# Reshaping a nanobody against 6-carboxy-5,6,7,8-tetrahydropterin synthase

Our target is 6-carboxy-5,6,7,8-tetrahydropterin synthase: MISCTRKIEFDAAHRVVGHQGKCYKLHGHRYIVEATFVAKELSDIGMVIDFSDIKEKLGGWVGKNWDHNAILNISDKILGDQISSNIEQTIYYMDQNPTAENMAKHLLHVICPQLFKDSGIKCIKIRLYETPNCYAEAEKQ

Our starting nanobody, numbered sequentially along its chain: QVQLVESGGGLVQVGGSLRLSCVVSGSTFALSLVGWYRQAPGKRREMVADIDVQDDADYAGSVKGRFTISRDNAKKTSYLQMNNVKPEDTGVYYCRLYDTLTYWGQGTQVTVSS

Modelled complex:
Amino acid sequence: MISCTRKIEFDAAHRVVGHQGKCYKLHGHRYIVEATFVAKELSDIGMVIDFSDIKEKLGGWVGKNWDHNAILNISDKILGDQISSNIEQTIYYMDQNPTAENMAKHLLHVICPQLFKDSGIKCIKIRLYETPNCYAEAEKQ
Amino acid sequence: QVQLVESGGGLVQVGGSLRLSCVVSGSTFALSLVGWYRQAPGKRREMVADIDVQDDADYAGSVKGRFTISRDNAKKTSYLQMNNVKPEDTGVYYCRLYDTLTYWGQGTQVTVSS
């Protein structure tokens, strides 16, 4: 089984509704996504699966939806709508708090399967760093 | 107006089999993660299985090897095949549909008896 890990960086703001500390307030991180994909060999001559699509598709999705954006719980729609109404910005909403854990699960179980449907590769692990030393990880069994 | 309707619950003897169905309307079913959860009386709702749009299935350790989740995008339906059921499988089984929002069905009761 052939595997490849891609690293995608982005800047985003978020907050955690109901948090008892600083994460209750809107704040930003330089996020790093490490996404691990697997593929099957297609022929005896070792046909190479082109992994450049990973950067284009996942990097493109992150660039469009999360990079330089705010990621908010849908319960936070009042805050998000105030931002959208005052500047031309489409907020990314999730139906859970946008913690590193939930963001990683979202990429692994929803976004990557959509982006790579019928592509011959699949994402098996997402590691999402909020700081150089703090990450959450979601992995398929 | 997404709606999820579970069916196929009922009484089953220990070691028996049961197949649950979840029919979805008003959604982008083919683009969503589909899951089955269960809740026993006095316990939290827990994940049983889910299946993504690439047909990758994931299972709780307590049901792995006994339960099989599947999806049929043409029928907008998910199935949970429950084999070799145990008393601890008793509970209300809920279908979940998720992309950025979560939708739940009303649930179907499964009761495992000896």

The structures here are computed rather than measured, so take every effect on binding as a prediction.

## The CDR2 and CDR3 loops

We begin with D56Q, D99V and T102H in the binder, and predicted affinity falls sharply. Originally, D56 forms salt bridges with target K122 and K140, the D99 backbone hydrogen-bonds to target H106, and T102 bonds to target D95. The variant has no reliable bound structure. Losing a charge between two lysines is a plausible cause, but we cannot separate the changes.

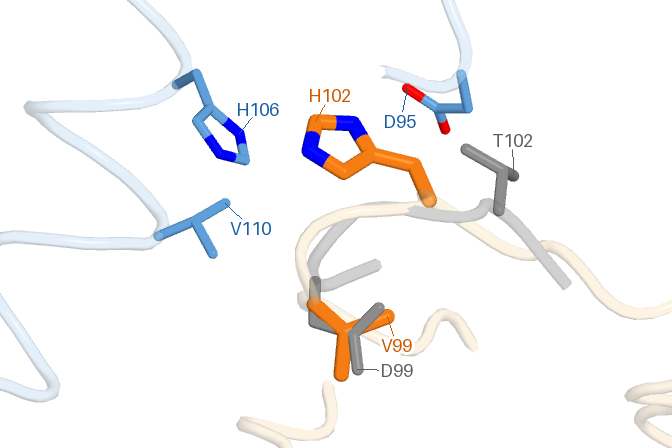
T102H and D99V near target D95, H106 and V110, with old side chains gray, new ones orange and target residues blue. The close-ups each come from a single predicted structure, whose polar contacts are dashed; some don't hold up in repeat predictions, and the text doesn't count them.

Back at the start, we try V53A, D58E and Y98Q. Predicted affinity rises. The smaller A53 stays against target P113, and its backbone bonds to target K117. The longer E58 reaches the backbone of target Q141. Q98 gives up tyrosine's contacts with target D95 and H106 but keeps V110, while binder L33 and L101 settle against target V110 and M94, respectively. Less bulk may let the surfaces fit more closely, though the credit belongs to the group. We carry all three forward.

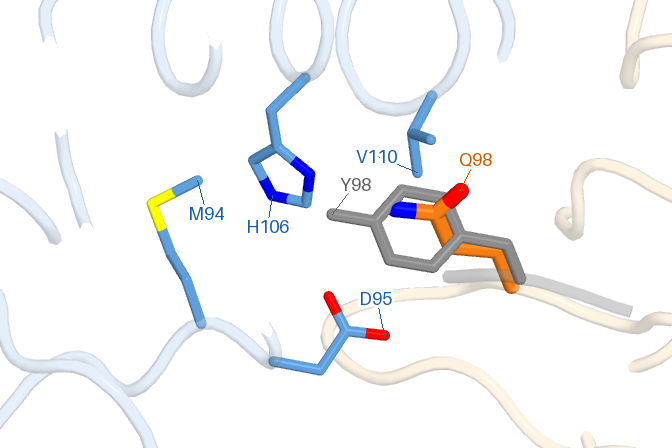
Y98Q among target M94, D95, H106 and V110.

With T102A added, predicted affinity rises again. Threonine's hydrogen bonds to target D95 disappear, and alanine only grazes it, but the backbone of binder D99 gains a bond to target Q114. Perhaps the smaller residue lets CDR3 sit more comfortably. This becomes the best design so far.

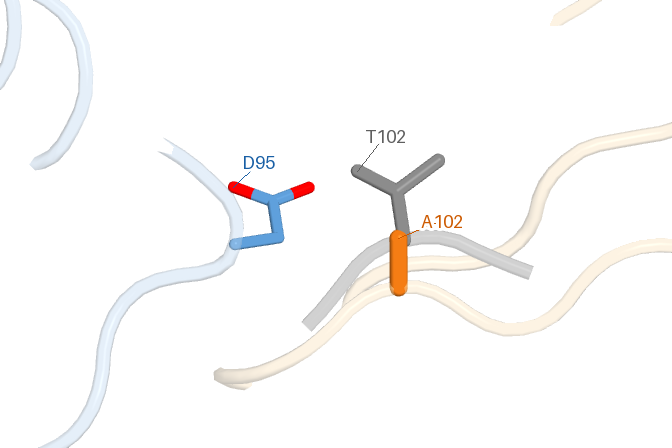
T102A beside target D95.

## Around target P113 and K117

Next comes Q54W, and predicted affinity falls. Glutamine hydrogen-bonds to the target backbone at F116 and I121. Tryptophan touches more of the target, including C112 and C123, but loses the I121 bond, and binder L31 loses its bond to target Q114. The extra surface apparently cannot replace well-placed hydrogen bonds, so Q54 stays.

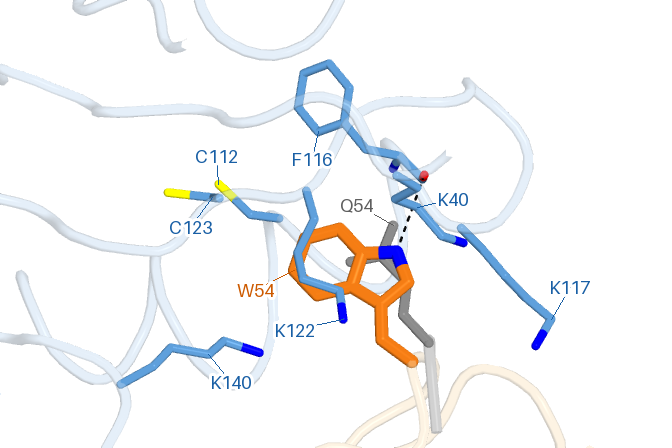
Q54W with target C112, F116, K117, K122, C123 and K140.

Now take D52Q alone: predicted affinity falls steeply. Aspartate rests against target P113 and pairs with target K140. With the longer, neutral glutamine, the nanobody cannot be placed with confidence, suggesting that this salt bridge anchors the interface. We keep D52.

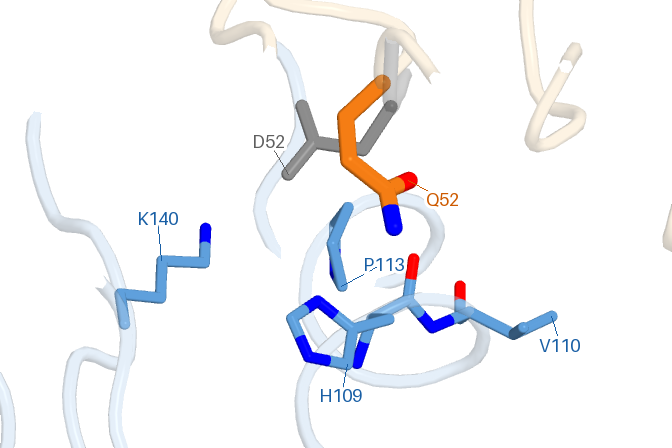
D52Q laid onto the earlier design's pose, near target H109, V110, P113 and K140.

A30S, in CDR1, leaves predicted affinity essentially unchanged. Both alanine and serine merely brush target K117, so the added hydroxyl seems to have little to do. We leave A30 in place.

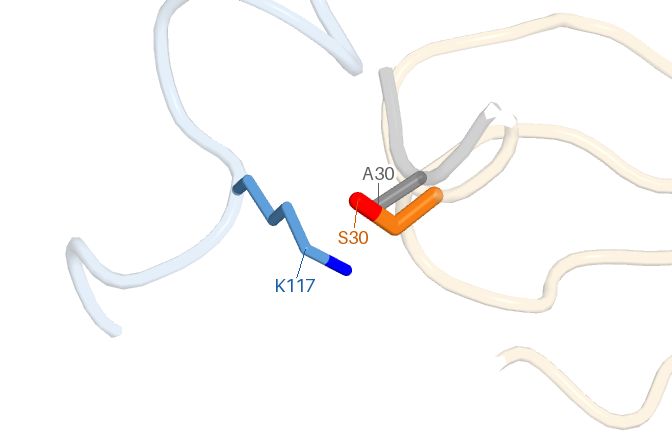
A30S beside target K117.

When we combine L33I, D52T and A53M, predicted affinity falls a long way. L33 normally lies against target V110, while D52 and A53 meet target P113. No dependable complex emerges for the variant, and we discard it. Removing the charge that pairs with target K140 may be enough, although branching at 33 or bulk at 53 could contribute.

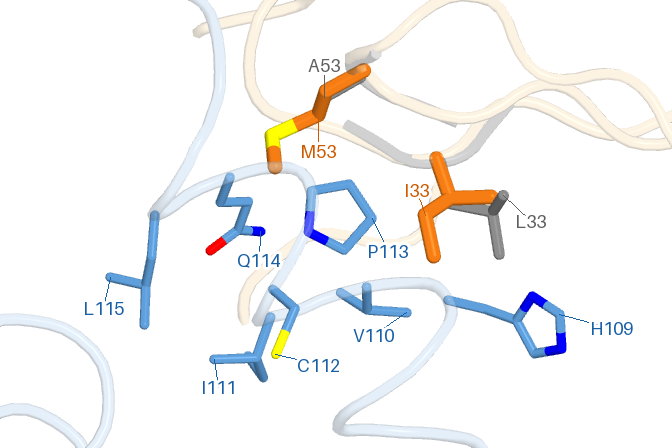
A53M and L33I laid onto the earlier design's pose, along target H109 through L115.

For L31E, A53S and Y59N together, predicted affinity falls. E31 preserves the backbone bond to target Q114. S53 bonds to the target backbone at P113 and Q114, and binder A30 takes over the bond to target K117. N59 loses a faint contact with target Q141. Farther away, binder D99 loses its bond to target Q114, and binder L101 leaves target D95. Those CDR3 losses may outweigh the new bonds, and we keep none of these changes.

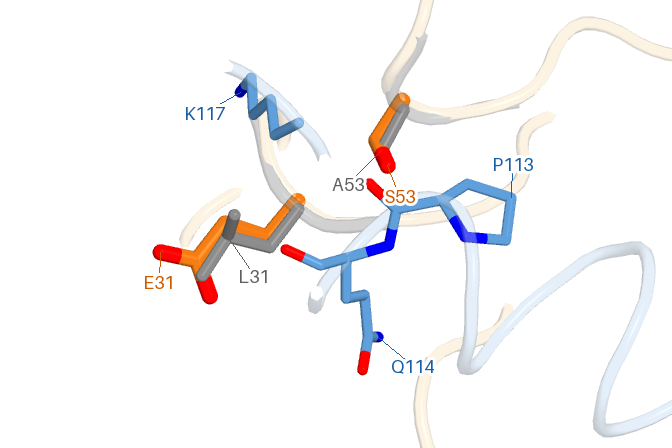
A53S and L31E near target P113, Q114 and K117.

## The acidic residues and the CDR3 tip

We turn to D56I, D99E and L101F, and see a large fall in predicted affinity. I56 still touches target K122, but cannot form aspartate's salt bridges to K122 and K140. E99 loses the backbone bond to target Q114, while F101 meets the same neighbors as leucine. The lost polar contacts are the likelier explanation, though none is tested alone. We set the variant aside.

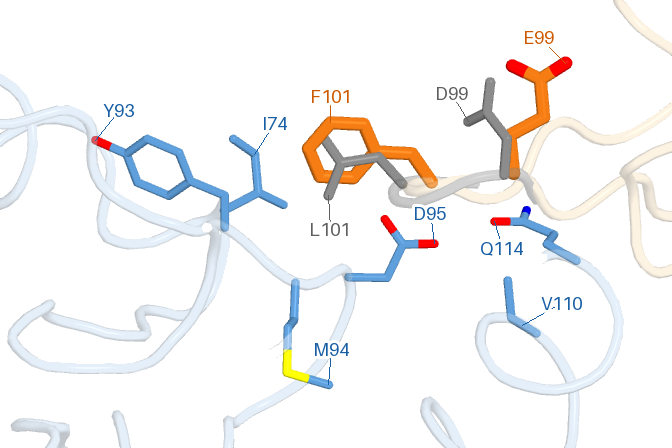
L101F and D99E with target I74, Y93, M94, D95, V110 and Q114.

With D52E and D99L, predicted affinity also falls heavily. E52 retains the salt bridge to target K140 and adds a hydrogen bond to target H109. However, binder E58 lets go of target Q141, and L99 loses the backbone bond to target Q114. The longer acid may displace CDR2, or leucine may disturb CDR3. Neither change stays.

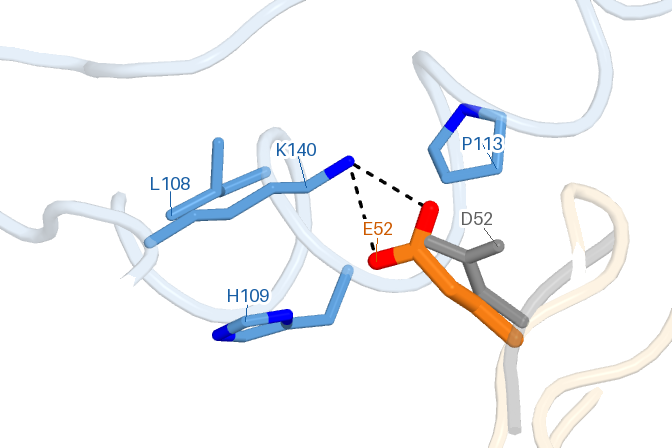
D52E among target L108, H109, P113 and K140.

Pair D99V with T100Q, and predicted affinity rises. Valine preserves the bond to target Q114, which uses the binder's backbone and needs no acidic side chain. Where T100 hardly reaches the target, Q100 lies against target Y92 and bonds to the backbone of target Y93. That reach plausibly explains the gain, though valine may contribute. Both changes join the best design so far.

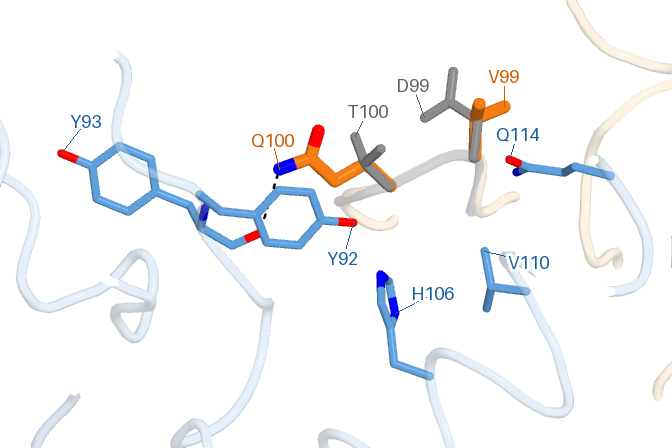
T100Q and D99V with target Y92, Y93, H106, V110 and Q114.

## Facing target K140 and Q141

From there we make D52G and A53G, and predicted affinity falls sharply. Glycines remove both the charge facing target K140 and the side chains resting on target P113, and they may loosen the loop. The variant finds no convincing placement, so we drop it.

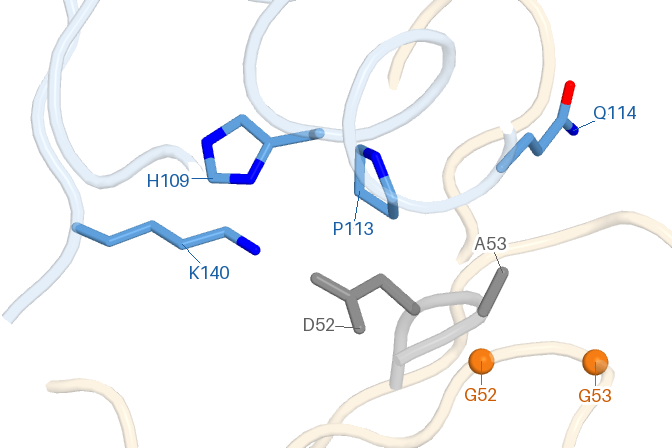
D52G and A53G near target H109, P113, Q114 and K140.

We revisit D52Q, now with the updated CDR3. Once more the fall in predicted affinity is large, with no trustworthy bound arrangement. The added CDR3 contacts apparently cannot make up for the salt bridge to target K140.

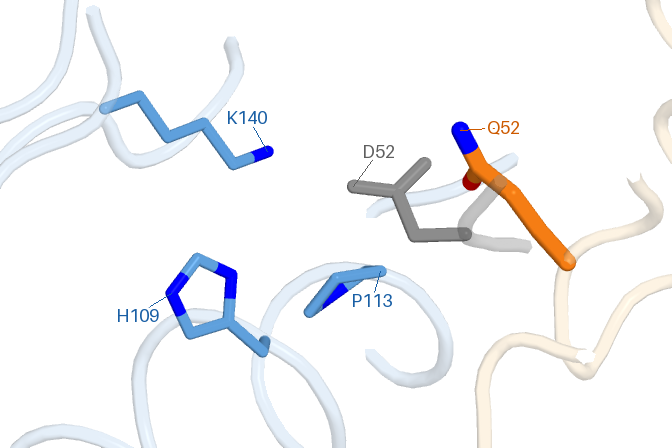
D52Q with target H109, P113 and K140.

Reverse a nearby charge with E58R, and predicted affinity holds about level. Arginine trades glutamate's contact and hydrogen bond with target Q141 for similar interactions with target H109. The exchange seems roughly even, and we retain E58.

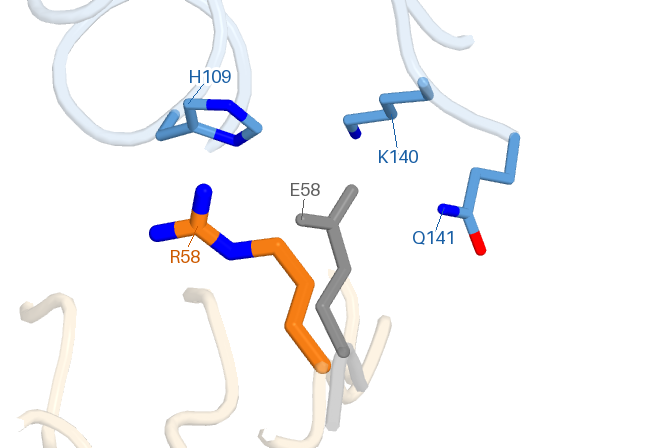
E58R near target H109, K140 and Q141.

## The patch around target I74

With Y59W and L101Y, predicted affinity falls. W59 keeps the backbone bond to target Q141. But where L101 nestles among target I74, Y93, M94 and D95, tyrosine holds on to Y93 alone. Its larger, more polar side chain probably fits this patch less well, although W59 may share the cost. We adopt neither.

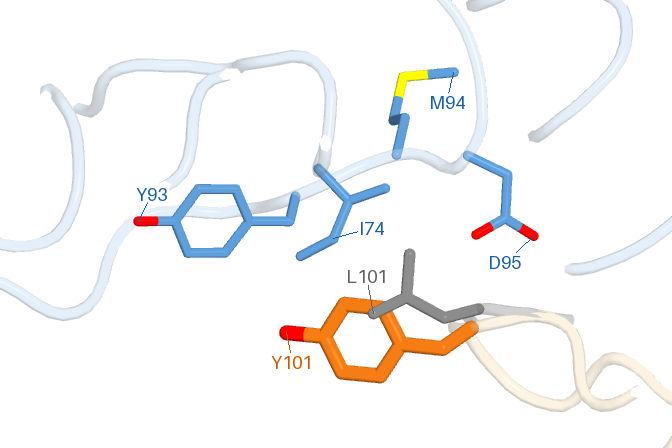
L101Y against target I74, Y93, M94 and D95.

D52M with L101K brings a steep fall in predicted affinity. Methionine cannot replace aspartate's salt bridge to target K140, and lysine puts a charge where leucine meets target I74 and M94. Either could hurt, but the modeled complex is too uncertain to tell us more.

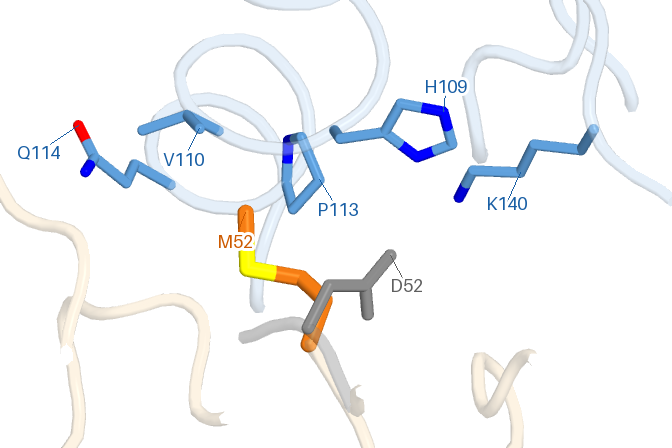
D52M laid onto the earlier design's pose, near target H109, V110, P113, Q114 and K140.

## The whole interface

The overall best design carries V53A, D58E, Y98Q, D99V, T100Q and T102A. Its modeled interface is confident, and its predicted affinity is far above that of the start.

Here is its sequence: QVQLVESGGGLVQVGGSLRLSCVVSGSTFALSLVGWYRQAPGKRREMVADIDAQDDAEYAGSVKGRFTISRDNAKKTSYLQMNNVKPEDTGVYYCRLQVQLAYWGQGTQVTVSS

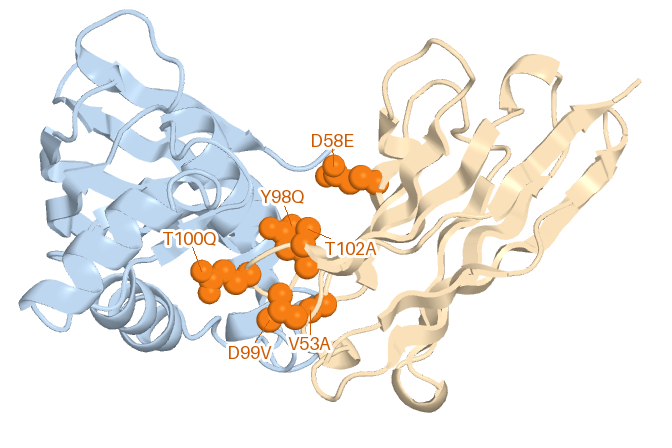
The final complex, with the target pale blue, the binder pale orange and side chains that differ from the start as orange spheres.

So what does this target want? The predictions most clearly favor aspartate at binder position 52, facing target K140. They also favor D56 between target K122 and K140, though that evidence comes from combined changes. Glutamine suits position 54, where it bonds to the target backbone, and a small alanine at 53 fits against target P113. Positions 30 and 58 tolerate the alternatives we see here.

In CDR3, the favored combination has Q98 against target V110, V99 with its backbone bonded to target Q114, Q100 reaching target Y92 and Y93, hydrophobic L101 beside target I74, and a small A102 near target D95.

The predictions argue against neutralizing the two CDR2 aspartates or trading the hydrogen bonds of Q54 for bulk. More tentatively, they also argue against lengthening the acid at 52 or placing a polar or charged side chain at 101.